A lysine on a loop of the target, a Pseudomonas protein containing a phage tail assembly chaperone-like domain, was the landmark of this binding site. Beside that loop ran a helical surface of mixed nonpolar, polar and acidic residues, and a 123-residue nanobody lay across both. Every structure and effect described here was computed, with each outcome resting on a model's assessment of a predicted interface rather than on a measurement.

Target sequence: MSTADDDANAERRWRDGELESVKWLRERHRDEVELGSSTSLSTDEYGELLAYMQLLRDWPQSSKFPVQKYRPKKPSWIAVQTQ

Starting nanobody: EVQLVESGGGLVQPGGSLRLSCAASGFTFLLYAMSWVRQAPGKGLEWVATINYLGDITDYVDSVKGRFTISRDNAKKSLYLQMNSLRAEDTAVYYCAATFGLGTRDVDEFDYRGQGTLVTVSS

Residues are numbered sequentially along each chain, without an antibody scheme. At the start, the binder's CDR1 lay against the target helix, CDR2 spanned the helix and the loop bearing that lysine, K73, and CDR3 reached target D58, Y70 and R71. Each variant was made from the best design so far, the current lead, and compared with it.

## Variant 1: L54D

Binder L54, in CDR2, rested against target E48 and P75 before L54D made it acidic. The predicted binding outlook was negative, and the starting design stayed in the lead. The variant could not be placed reliably on the target. Aspartate probably gave up nonpolar contact with the proline while bringing a like charge near E48.

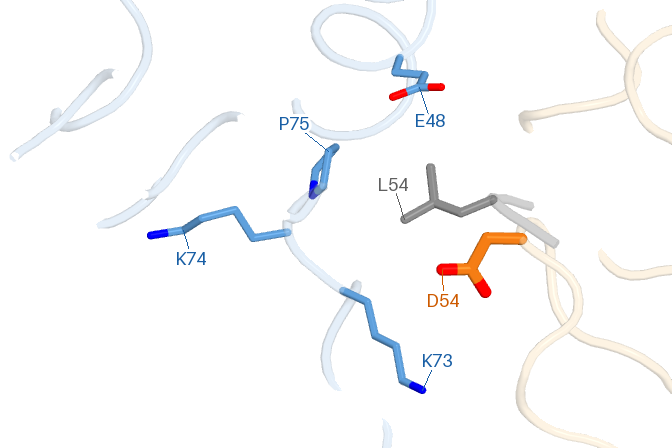
L54D near target E48, K73, K74 and P75, with the old side chain in gray, the new one in orange and target residues in blue. Throughout, dashed lines are the polar contacts of just the one model drawn; the text follows the consensus of the predictions, so the two can differ.

## Variant 2: I57E

I57E replaced a CDR2 isoleucine that leaned on target K73. Once it was in place, the binder was predicted to hold the target more tightly, and this variant became the current lead. E57 formed a salt bridge with K73, as binder D56 already did, and binder L54 gained contact with the same lysine. Additional negative charge plausibly suited its positive tip.

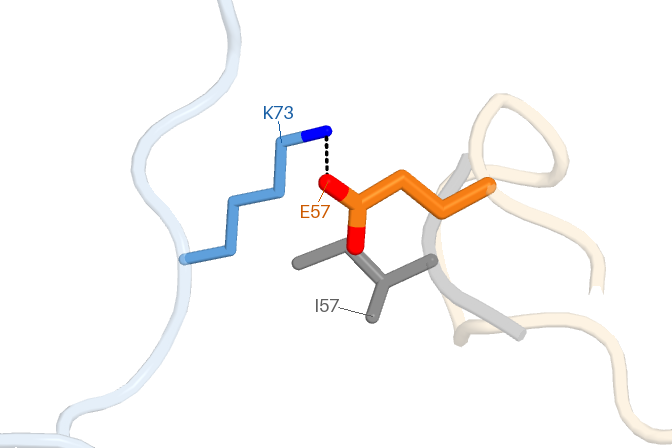
I57E beside target K73.

## Variant 3: L30D

In CDR1, L30 covered G47 and A51 of the target helix. Carrying L30D, the modelled complex appeared far less stable than the current lead, and the mutation was dropped. No dependable pose emerged. Glycine and alanine offer nothing to balance a charge, so pressing aspartate against them would probably strip away its water without compensation.

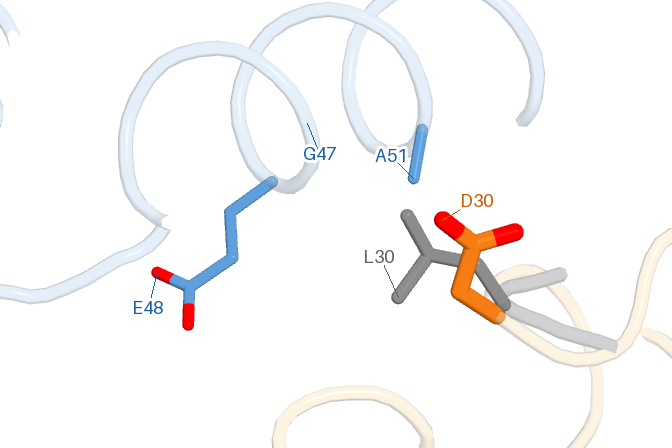
L30D laid onto the earlier design's pose, with target G47, E48 and A51.

## Variant 4: L54A

L54A shortened the CDR2 leucine that now touched target E48, K73 and P75. The computed verdict was greatly reduced binding, so leucine stayed. The variant's placement was uncertain. Because alanine adds no charge, the loss suggested that leucine's nonpolar bulk mattered in itself.

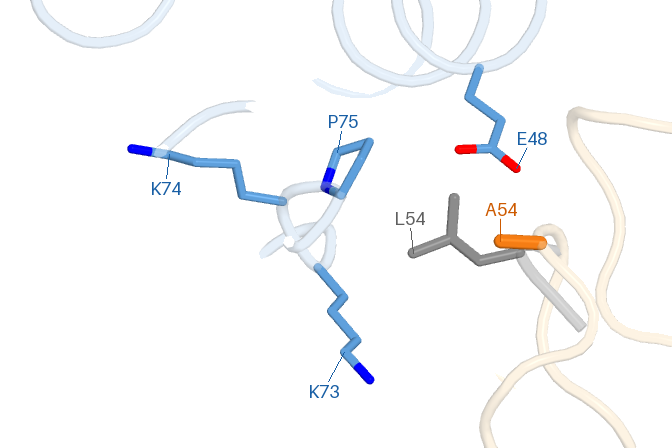
L54A superimposed on the earlier pose, with target E48, K73, K74 and P75.

## Variant 5: L30N

L30N put a neutral amide where the binder's leucine met target G47 and A51. Its predicted outlook was strongly negative, and the current lead stood. The model settled on no trustworthy arrangement. Since asparagine fared like aspartate, charge alone was an unlikely explanation, and this patch seemed to prefer a nonpolar partner.

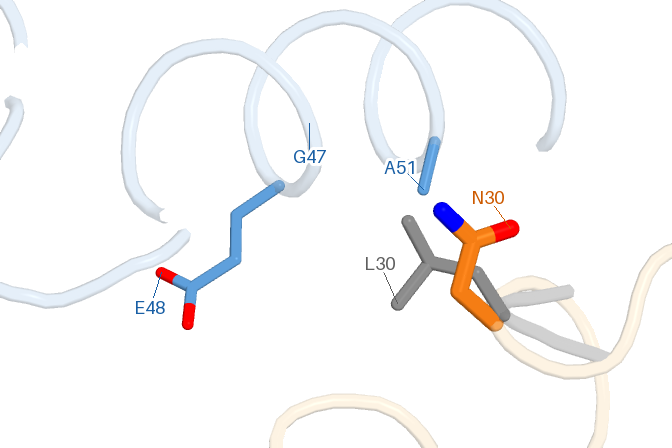
L30N laid onto the earlier pose, near target G47, E48 and A51.

## Variant 6: N52K

Binder N52, in CDR2, only grazed target K73. Once N52K was introduced, the binder was expected to bind far more loosely, so asparagine was retained. New contacts could not be assigned with confidence. A long, positive side chain may have repelled K73 or crowded the neighboring CDR2 residues.

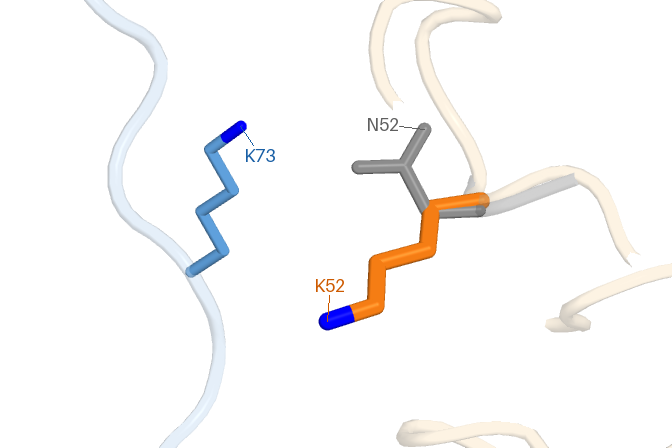
N52K superimposed on the earlier pose, beside target K73.

## Variant 7: Y53A

Y53 of CDR2 nestled against target A51, Y52 and L55 and hydrogen-bonded to the backbone of K73. With Y53A, the predicted complex appeared much less stable than the current lead, which kept its tyrosine. No reliable pose was found. Alanine lacks both the ring and the hydroxyl that linked the target's helix and loop, and this variant could not separate their contributions.

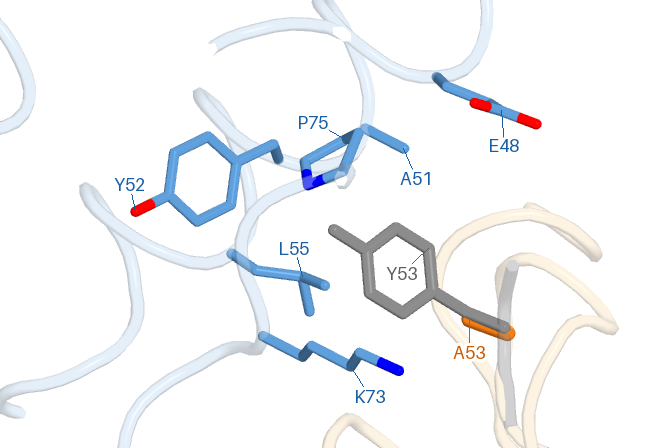
Y53A laid onto the earlier pose, among target E48, A51, Y52, L55, K73 and P75.

## Variant 8: E57K

E57K reversed the charge of the binder glutamate paired with target K73. The verdict was sharply reduced predicted binding, and E57 remained. Although the pose was uncertain, the result fitted simple electrostatics, with an attraction to K73 exchanged for a likely repulsion.

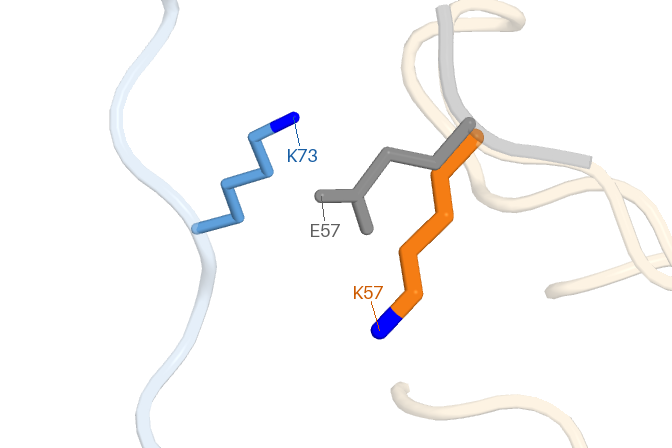
E57K beside target K73.

## Variant 9: F100Y

In CDR3, F100 lay against target L55 and D58, and F100Y added a hydroxyl to its ring. The modelled binding outlook was strongly positive, making I57E/F100Y the current lead. Y100 preserved both contacts and added a hydrogen bond to D58. Tyrosine probably suited this mixed surface by offering a ring to the leucine and a donor to the carboxylate.

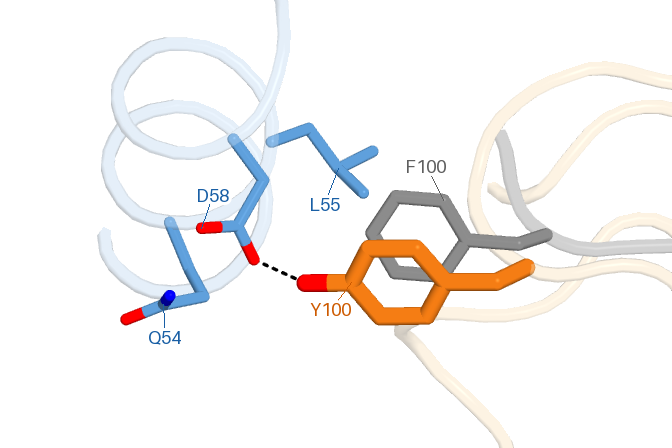
F100Y with target Q54, L55 and D58.

## Variant 10: G101M

The next CDR3 residue, G101, had no side chain and only brushed target L55. Once G101M was made, the binder was predicted to bind more tightly, and I57E/F100Y/G101M became the current lead. Methionine reached target L55, D58, W59 and P72, although binder Y53 lost contact with target Y52. The flexible, nonpolar chain apparently filled unused space between helix and loop.

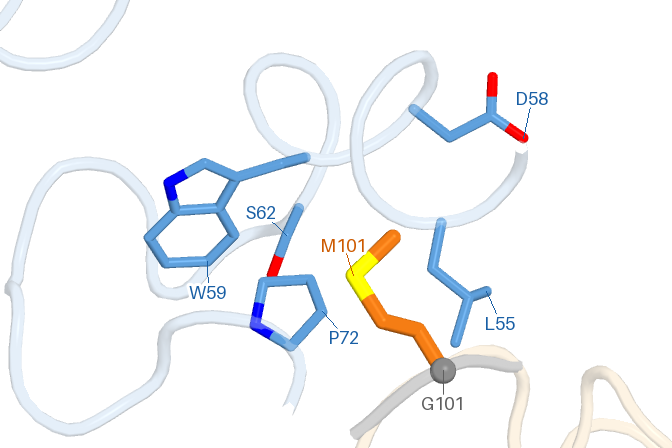
G101M among target L55, D58, W59, S62 and P72.

## Variant 11: Y100E

Binder Y100 sat against target L55 and D58, hydrogen-bonding to the latter. Carrying Y100E, the computed complex looked far less stable than the current lead, and the variant was set aside. Glutamate scarcely reached L55, while binder M101 lost target D58 and binder L102 lost target K64. Losing the ring and facing one acid with another probably unsettled CDR3.

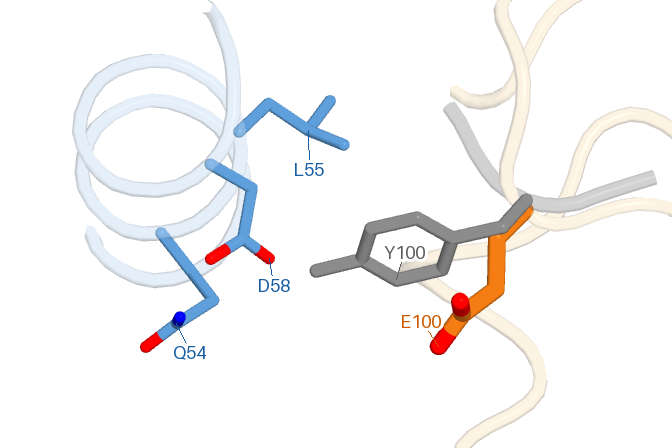
Y100E with target Q54, L55 and D58.

## Variant 12: L54F

L54F enlarged the binder leucine lying against target E48, K73 and P75. The predicted verdict was much weaker binding, so the current lead was unchanged. Phenylalanine kept E48 and P75 but lost K73. Binder D56 also lost its salt bridge to K73, and binder Y53 and M101 parted from target A51 and P72, respectively. The ring seemed too bulky to let its neighbors seat properly.

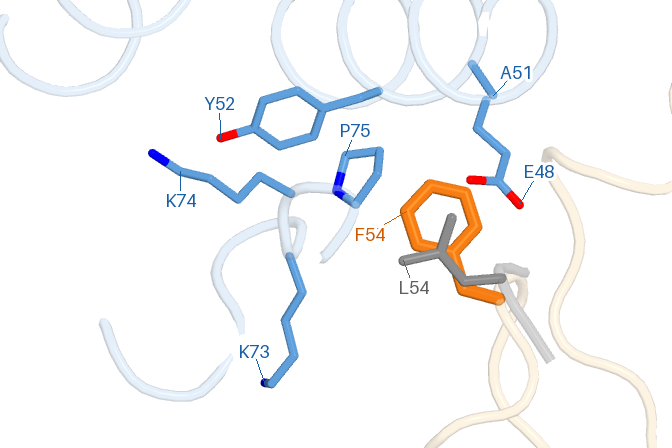
L54F among target E48, A51, Y52, K73, K74 and P75.

## Variant 13: L31T

L31 of CDR1 touched target A51, Q54 and L55, and L31T made it smaller and more polar. The predicted outlook was neutral, and the current lead kept leucine. Threonine met the same target residues, suggesting that a large hydrophobic side chain was unnecessary here.

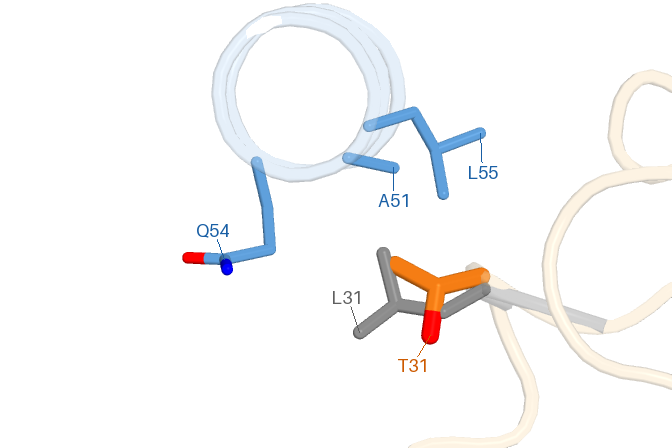
L31T with target A51, Q54 and L55.

## Variant 14: L31I

L31I swapped that same binder leucine, on target A51, Q54 and L55, for its isomer. With this mutation, the binder was predicted to bind more loosely, and it was not carried forward. Isoleucine retained A51 and L55 but lost Q54, and binder M101 lost target P72. Threonine also branches next to the backbone, so branching alone could not explain the result. Isoleucine's greater bulk on that branched frame may have fitted poorly.

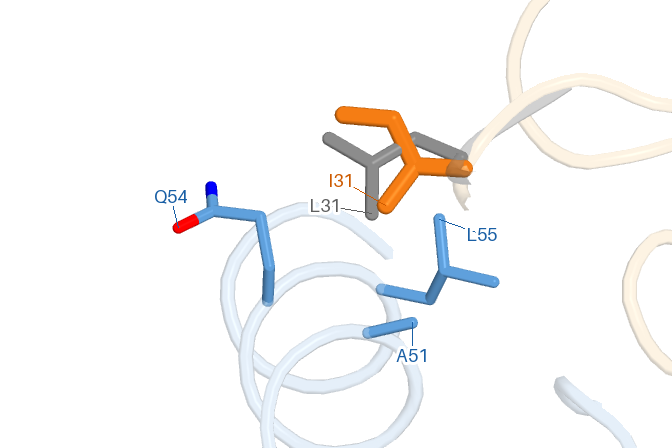
L31I with target A51, Q54 and L55.

## Variant 15: E57D

Binder E57 lay along target K73 and formed a salt bridge with it. Carrying the shorter acid of E57D, the modelled complex appeared about as stable as the current lead, which retained glutamate. Aspartate made only marginal contact with K73, while binder Y53 regained target Y52. Nearby negative charge may have sufficed without a direct bridge, or the regained contact may have compensated.

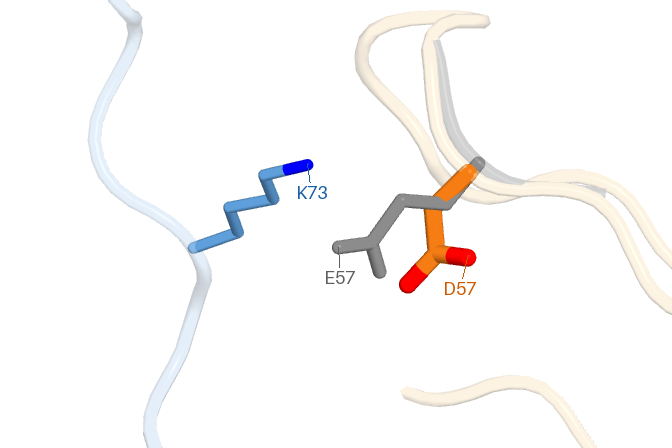
E57D beside target K73.

## Variant 16: L30V

L30V trimmed the CDR1 leucine over target G47 and A51. The computed verdict was essentially unchanged binding, and leucine stayed. Valine touched only A51, and binder Y53 again picked up target Y52. Taken with the aspartate and asparagine variants, this suggested that nonpolar character mattered more than length.

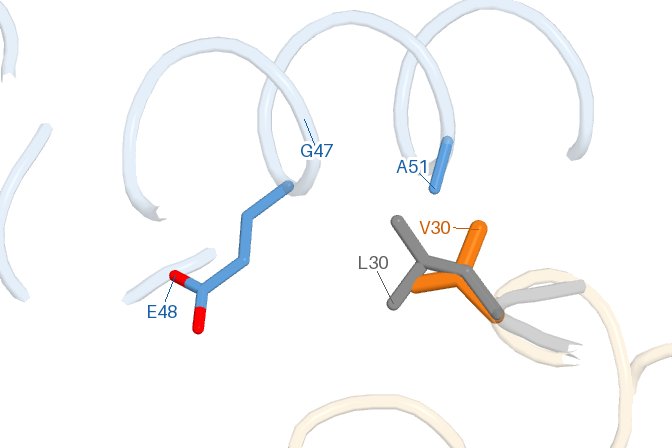
L30V near target G47, E48 and A51.

## Variant 17: Y100K

Y100K replaced the CDR3 tyrosine that contacted target L55 and hydrogen-bonded to D58. Its predicted binding outlook was negative, so tyrosine was kept. Lysine formed a salt bridge with D58 but lost the ring's packing. The setback was smaller than with glutamate, as the charges would suggest, yet an ion pair apparently could not replace the ring and hydroxyl together.

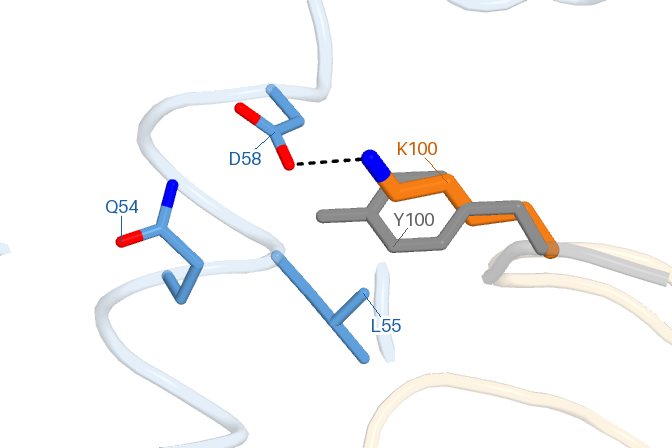
Y100K with target Q54, L55 and D58.

## The final design and the target's preferences

The best design was I57E/F100Y/G101M. Its predicted binding was far better than that of the start, and its interface was modelled with confidence.

Final nanobody: EVQLVESGGGLVQPGGSLRLSCAASGFTFLLYAMSWVRQAPGKGLEWVATINYLGDETDYVDSVKGRFTISRDNAKKSLYLQMNSLRAEDTAVYYCAATYMLGTRDVDEFDYRGQGTLVTVSS

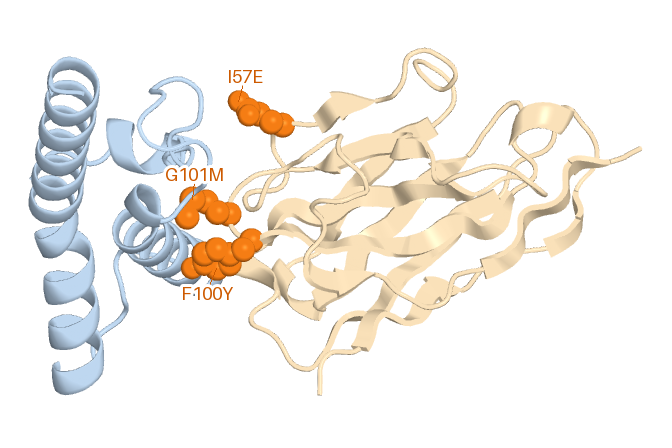
The whole final complex, with the target in pale blue, the binder in pale orange and the side chains of I57E/F100Y/G101M as orange spheres.

Along the target helix, the predictions favored a nonpolar residue at binder position 30, either leucine or valine, over aspartate or asparagine. Position 31 accepted leucine or threonine but fared worse with isoleucine. In CDR3, they favored tyrosine at 100 to meet target L55 and hydrogen-bond to D58, and methionine at 101 to reach target W59 and P72. Either charge at 100 was costly, especially the negative one.

Around target K73, the predictions favored an acid at binder position 57, tyrosine at 53 to span helix and loop, and leucine at 54, where smaller, bulkier and acidic replacements all lost ground. They argued against lysine at binder positions 52 and 57. Binder D56 also paired with K73, and binder L102 rested on target K64 and Y70, but neither was varied, so their importance remained untested.